Student: What surface of the target does the binder cover?

Tutor: A mostly helical, highly charged patch, edged by a loop and a strand, on an SCP2 domain-containing protein from Sulfobacillus. The binder is a nanobody.

Student: Here is the target: MAVFESAQALEDVLGNFFERLRSVEQAYLIHQIGGTLEFVFRNPATRIRWIPESPNAPLPFRVAYGSPTDSVLLTFEQDGDTAHRFWLGRVNLQQALARQQVVAHGPLSRAMKLIPHLDTIYPLYREYLQEIGRSDLLEVGR

And the starting nanobody, numbered sequentially rather than by an antibody scheme: QVQLQESGGGLVQPGGSLRLSCAASGTNLSLYLNGWYRQAPGKERELVASISSSGRTSYAESVEGRFTISRDNVKNTLYLQMNSLKPEDTAMYYCRDEGYRSWGQGTQVTVSS

The predicted pose of the binder on its target:
């Protein structure tokens, strides 16, 4: 059974988590990507993008949903379940790429720059789930 | 520095309506995800409704169709319109601005006959 039963459910949980990430210190790492980062989900089908803002903007990126926009630099494609497990810190990105649990399109070497920082992000997802009253999701996918 | 002040709570009969307000200063609510949370005695605080920087809304299943979150960017104020209130909606309601991870002091909503 899918962790997220609908695109709306996935966007409510993961999309709002991405909105929270806009305010953390690590958010500025998006500028090392150098362009729009897109997460393409299957089961359920939807997509979410991180769109870099200018250096003068109050926050380093904005979150966009659904319909395609202009160019996307880097895409990660995965099931909703894999995405959930990833943000819980239960998926090693390099292994998931090698096993095609996550499929990347674009300059993958830029995504690898994020890896050393992921350990600081994973606790934020777990804390977020508790704060929004979705502690039930902490046990799903393991 | 960041201040969030909730108001609009009170005692109401089942089926009634209330409108909560959260006036913000020291932050620009339009830049961030904002939310209304509630906590009933002996329960964990839970997200009731949220509105993103782009205006996308989401709701807990227990309140969908009955509650409406909105934000007035000119007044820098977050609202929660609560209709068809039920006794299980009784709780302390808090607003939160995710940019500063700030909480208000809360406003009590009590639904009883």

Tutor: All the structures and outcomes are model predictions, so experiments could show different effects on binding. Each variant is compared with its parent, the best design so far.

Student: What does Ser52Asn do in the nanobody's CDR2?

Tutor: It ranks higher and becomes the parent. Both side chains rest against the target's Glu19, so the local contact explains little. Farther away, the binder's Arg101 gains salt bridges to the target's Glu127 and Glu131, which may contribute.

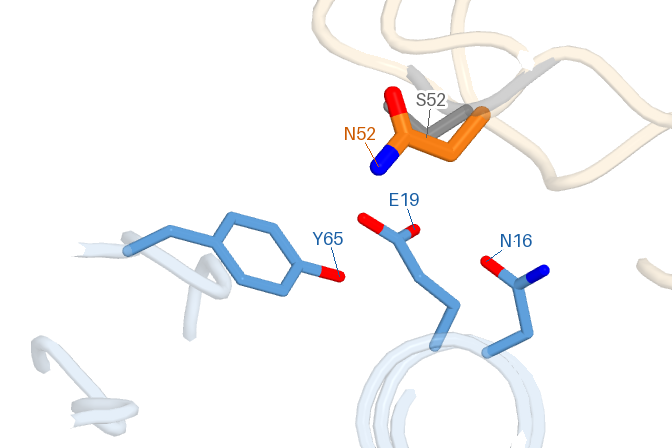
Ser52Asn near Asn16, Glu19 and Tyr65, with the old side chain gray, the new one orange and target residues blue. These views use one predicted model apiece and draw its polar contacts as dashes; only those that persist from model to model count as bonds in the text.

Student: And Asn52Gly?

Tutor: That ranks far lower, and the complex cannot be modelled with confidence. Glycine has no side chain to lay against the target's Glu19, and may also loosen the loop.

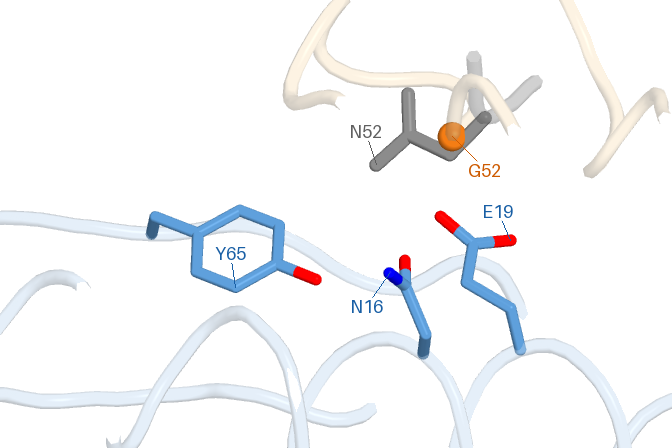
Asn52Gly beside the target's Asn16, Glu19 and Tyr65.

Student: What about Asn52Leu?

Tutor: Predicted binding is much worse, again with no reliable pose. Leucine is close to asparagine in size but cannot hydrogen-bond, which probably suits these polar surroundings poorly.

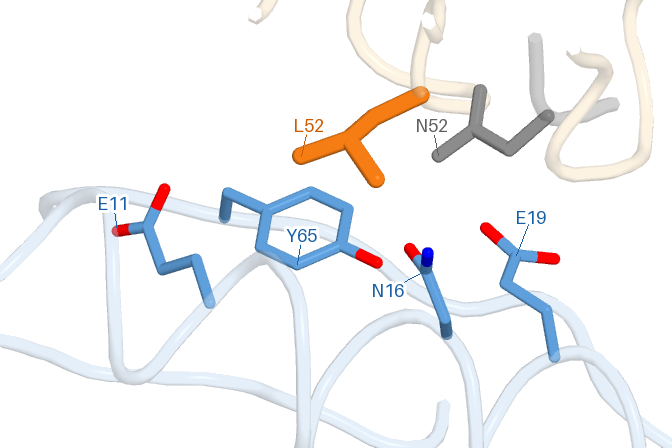
Asn52Leu with the target's Glu11, Asn16, Glu19 and Tyr65.

Student: What happens with Glu98Asp, in CDR3?

Tutor: It ranks far higher and is carried forward. Both acids form a salt bridge with the target's Arg20, but the shorter one avoids the target's like-charged Glu131 in this model. The binder's Asn52 also gains a hydrogen bond to the target's Glu19. Aspartate's shorter reach may let the whole interface settle more comfortably.

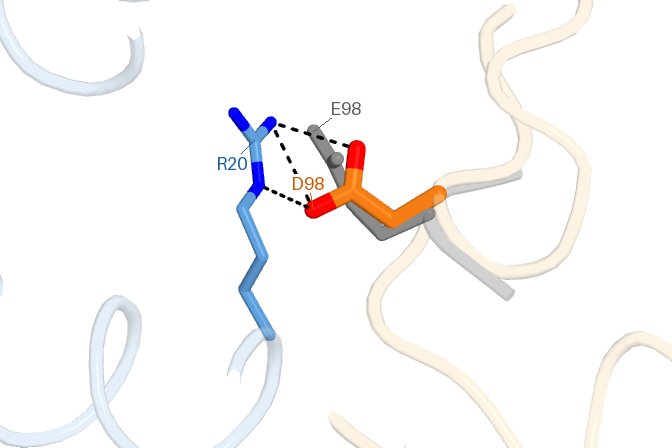
Glu98Asp next to the target's Arg20.

Student: How does nearby Arg96Gln fare?

Tutor: It ranks about level, so the parent stays. The arginine pairs with the target's Glu131 but sits near its positive Arg20, while glutamine only grazes both. Losing an attraction and a repulsion together plausibly cancels out.

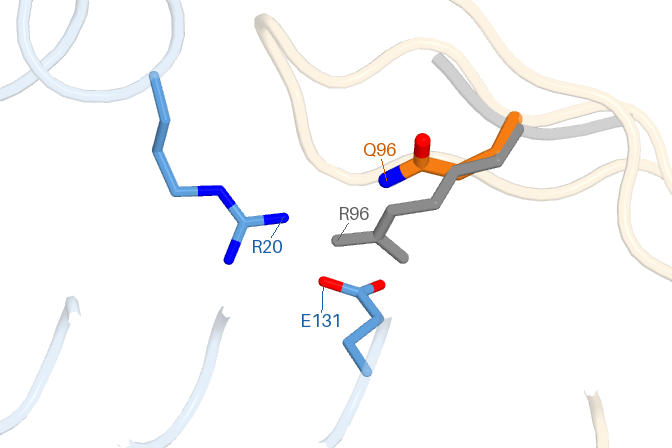
Arg96Gln with the target's Arg20 and Glu131.

Student: And Ser53Met, in CDR2?

Tutor: The variant is predicted to bind far worse, and its placement is uncertain. Serine's hydroxyl hydrogen-bonds to the target's Glu19 and Arg22, a role that a long, nonpolar methionine is unlikely to fill.

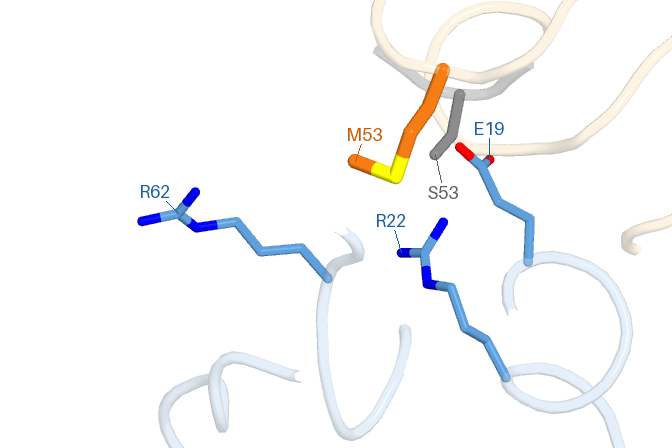
Ser53Met near the target's Glu19, Arg22 and Arg62.

Student: What does Asn52Glu do?

Tutor: It ranks much lower, without a dependable pose. The parent's asparagine hydrogen-bonds to the target's Glu19. Glutamate would put a negative charge beside that acid, and the two probably repel.

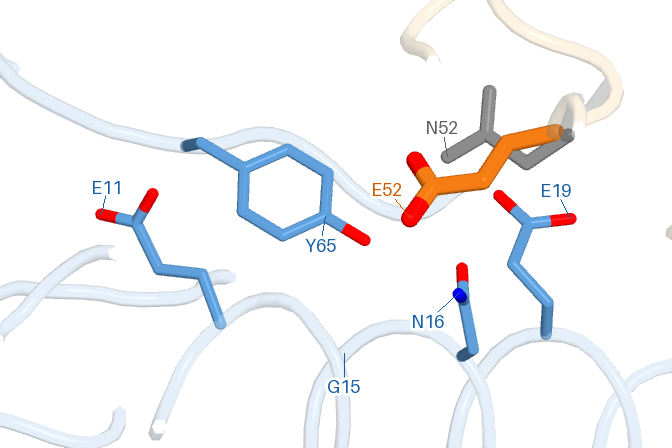
Asn52Glu laid onto the parent's pose, with the target's Glu11, Gly15, Asn16, Glu19 and Tyr65.

Student: What about Gly55Asp in CDR2 together with Arg96Gln?

Tutor: The pair is predicted to bind better and becomes the parent. Position 55 has no lasting target contact before or after, and Gln96 only brushes the target's Arg20. Yet CDR2's contacts change. Its Asn52 trades the hydrogen bond to Glu19 for bonds to the target's Asn16 and Tyr65, its Ser54 bonds to the backbone of the target's Val63, and its Arg56 loses a salt bridge to the target's Asp12.

Student: Which replacement is responsible?

Tutor: Arg96Gln alone makes little difference, so Asp55 may be reshaping the loop. It never appears alone, though, and the gain could need both.

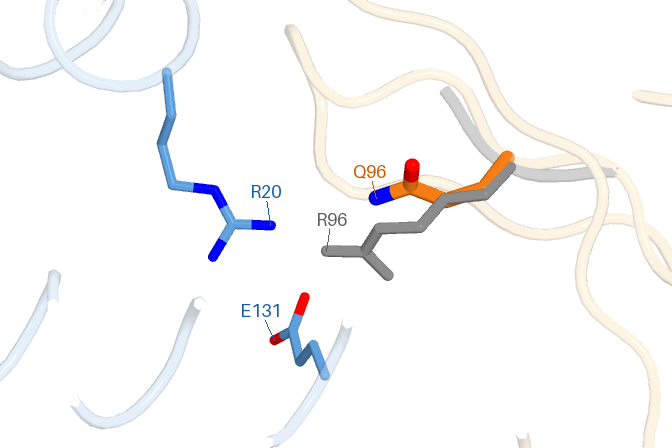
Arg96Gln, one of the two replacements, with the target's Arg20 and Glu131.

Student: And Ser50Leu with Ser53Val, both in CDR2?

Tutor: Together they rank far lower. Ser50 scarcely meets the target's Asn16, and leucine adds just a faint touch on its Ile132. Val53 leans on the target's Glu19 but lacks serine's hydrogen bonds to Glu19 and Arg22. The binder's Ser54 and Ser58 also lose their bonds to the target's Val63 and Asp12. Either replacement could be responsible.

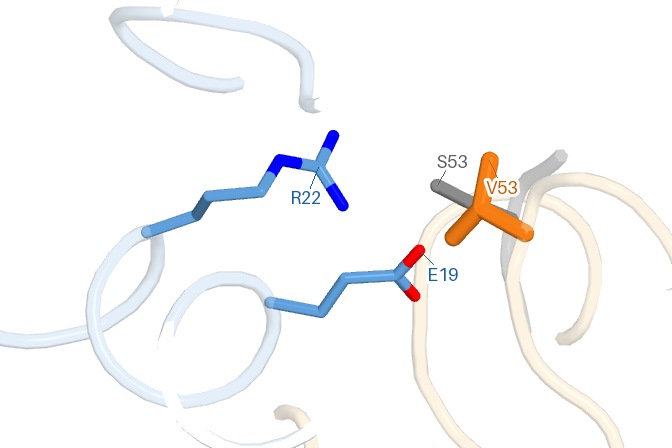
Ser53Val, one of the two replacements, beside the target's Glu19 and Arg22.

Student: How about Ser53Asp?

Tutor: Predicted binding is far worse. Aspartate makes a salt bridge with the target's Arg22 but also faces its negative Glu19. The pose shifts, and although the binder's Leu33 now touches Glu19, its Leu31 loses a backbone hydrogen bond to Arg22, and its Asn52 loses those to Asn16 and Tyr65. A hydroxyl can both donate and accept, which likely suits a spot between opposite charges.

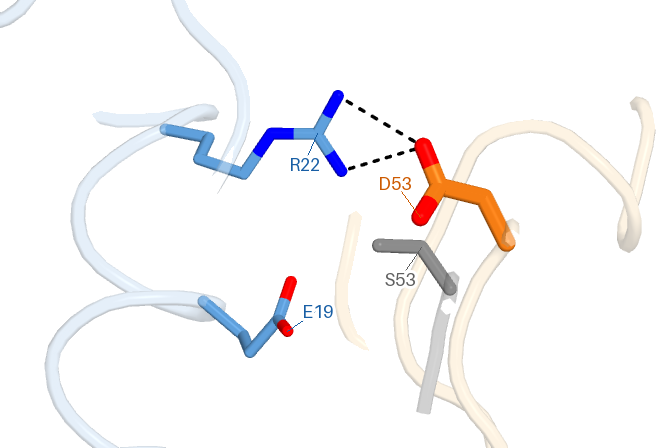
Ser53Asp with the target's Glu19 and Arg22.

Student: In CDR1, what does Leu33Asp do?

Tutor: It ranks far lower, and no convincing pose emerges. Leucine lies against the target's Asn16. Aspartate presumably gives up that packing and brings a charge that is costly to bury.

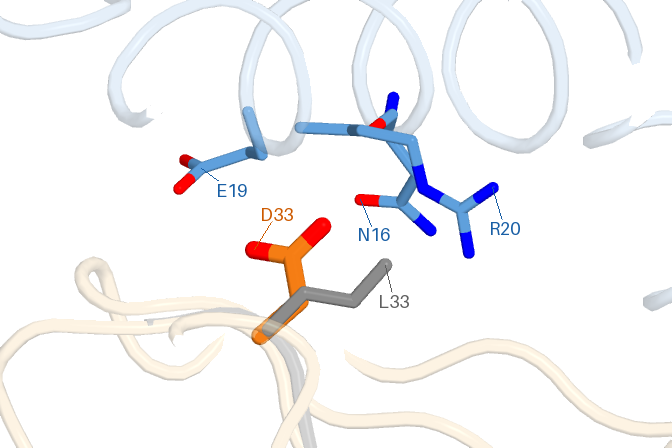
Leu33Asp laid onto the parent's pose, near the target's Asn16, Glu19 and Arg20.

Student: And its neighbour, Tyr32Gly?

Tutor: That one is predicted to bind worse. The tyrosine rests on Leu59 in the target's loop, whereas glycine only skims the target's Glu19 and Arg22. The lost hydrophobic contact is the likely cost.

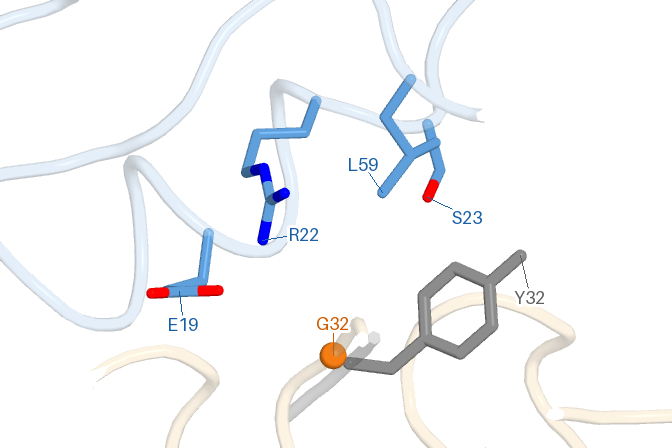
Tyr32Gly with the target's Glu19, Arg22, Ser23 and Leu59.

Student: In CDR3, what comes of Asp98Tyr?

Tutor: It ranks much lower. In this parent, Asp98 both presses against the target's Arg20 and forms a salt bridge with it, though it now lies near the target's Glu131 too. Tyrosine keeps the packing without the charge pairing. The binder's Leu33 and Tyr37 gain contacts with Arg20, but apparently these cannot compensate.

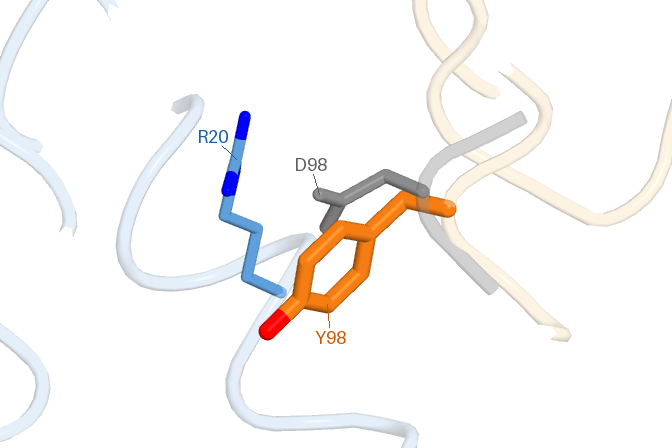
Asp98Tyr against the target's Arg20.

Student: And Asp98Ser?

Tutor: It ranks lower, though less steeply. Serine still touches the target's Arg20, and the binder's Tyr37 and Gln96 now hydrogen-bond to that arginine. However, the salt bridge is gone, as is the bond from the binder's Ser54 to the target's Val63. Taking glutamate and tyrosine into account, position 98 seems to favor both a short side chain and a negative charge.

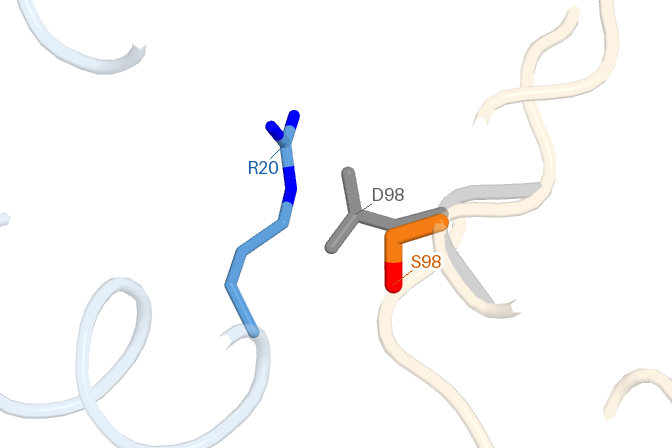
Asp98Ser beside the target's Arg20.

Student: What about Arg101Trp, also in CDR3?

Tutor: Predicted binding is worse. Both residues lie against the target's Arg20, and tryptophan removes a like-charge pairing there. The binder's Asp98 also moves clear of the target's Glu131, to which the binder's Tyr37 gains a hydrogen bond. Those changes look helpful, so only the lost bond between Ser54 and the target's Val63 offers a possible explanation.

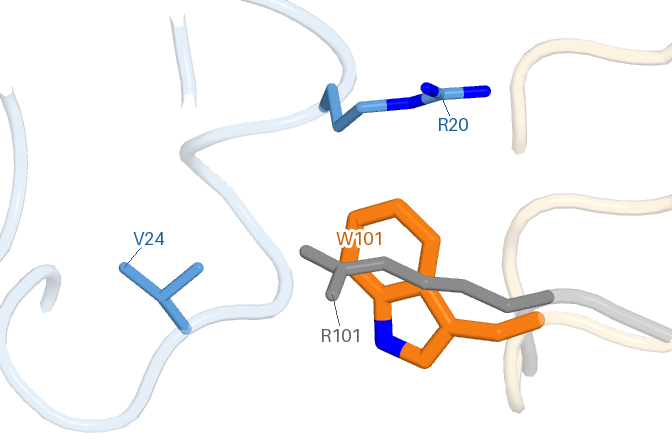
Arg101Trp with the target's Arg20 and Val24.

Student: How does Ser50Lys fare?

Tutor: It ranks lower. Serine makes only slight contact with the target's Asn16, and lysine just grazes Asn16 and Ile132, finding no salt bridge. The binder's Ser58 loses its hydrogen bond to the target's Asp12, so the longer chain may disturb its neighbours.

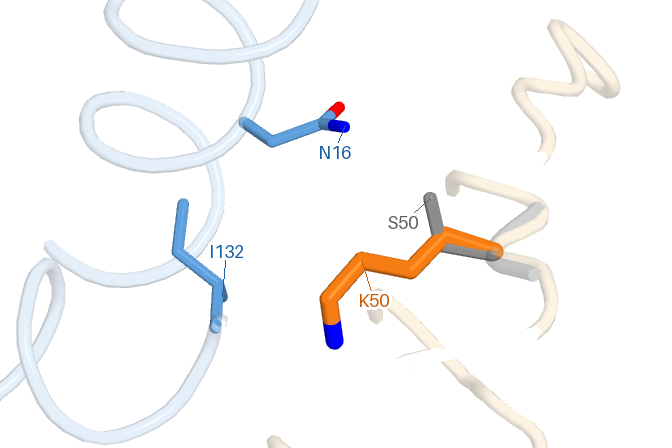
Ser50Lys near the target's Asn16 and Ile132.

Student: And Asn52Ser, which restores the starting residue?

Tutor: It is predicted to bind worse. Serine still rests on the target's Glu19 but lacks asparagine's hydrogen bonds to Asn16 and Tyr65, and the binder's Ser54 lets go of the target's Val63. The binder's Arg56 regains packing on the target's Glu11 and a salt bridge to its Asp12, seemingly too little in return.

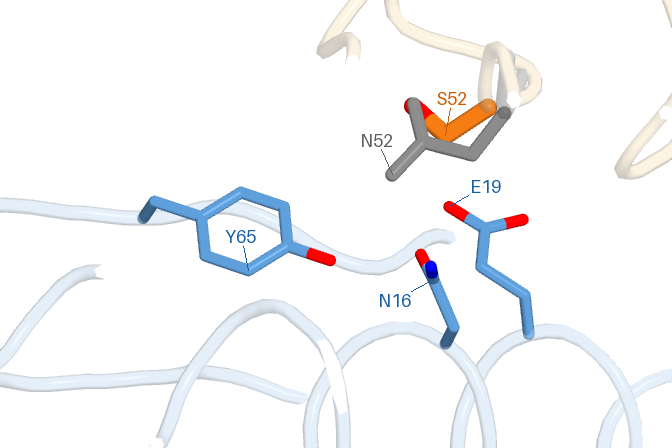
Asn52Ser with the target's Asn16, Glu19 and Tyr65.

Student: Which design is best overall?

Tutor: The one carrying Ser52Asn, Gly55Asp, Arg96Gln and Glu98Asp. It ranks far higher than the start, and its interface is predicted with confidence.

Its sequence is: QVQLQESGGGLVQPGGSLRLSCAASGTNLSLYLNGWYRQAPGKERELVASINSSDRTSYAESVEGRFTISRDNVKNTLYLQMNSLKPEDTAMYYCQDDGYRSWGQGTQVTVSS

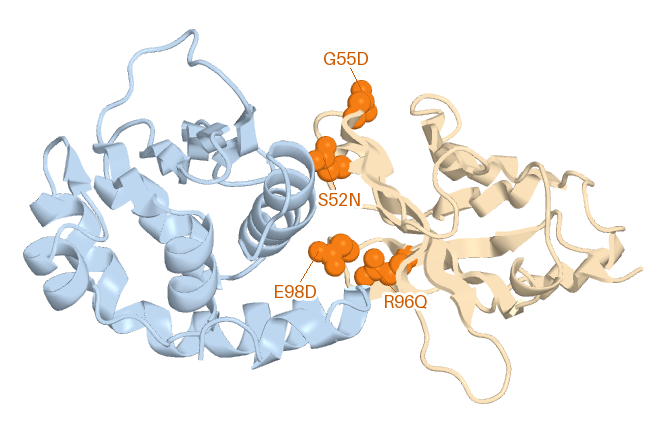
The whole final complex, with the target pale blue, the binder pale orange and side chains that differ from the start as orange spheres.

Student: So what does this target want from a binder?

Tutor: The predictions favor compact, neutral hydrogen-bonding residues at two CDR2 positions: Asn52 for the target's Asn16 and Tyr65, and Ser53 between its Glu19 and Arg22. In CDR3 they favor a short acid, Asp98, facing the target's Arg20. In CDR1, Tyr32 and Leu33 supply packing against the target's Leu59 and Asn16.

The binder's Leu31, Tyr37, Leu47, Ser54, Arg56 and Ser58 also make contacts, but no variant tests them. Asp55 and Gln96 are favored as a pair, serine beats lysine at 50, and arginine beats tryptophan at 101.

The predictions argue against acids or hydrophobic side chains at 52 and 53, glycine at 32 or 52, an acid at 33, and a longer or uncharged residue at 98. Even a new salt bridge can be a poor trade when it puts a like charge beside the target's Glu19.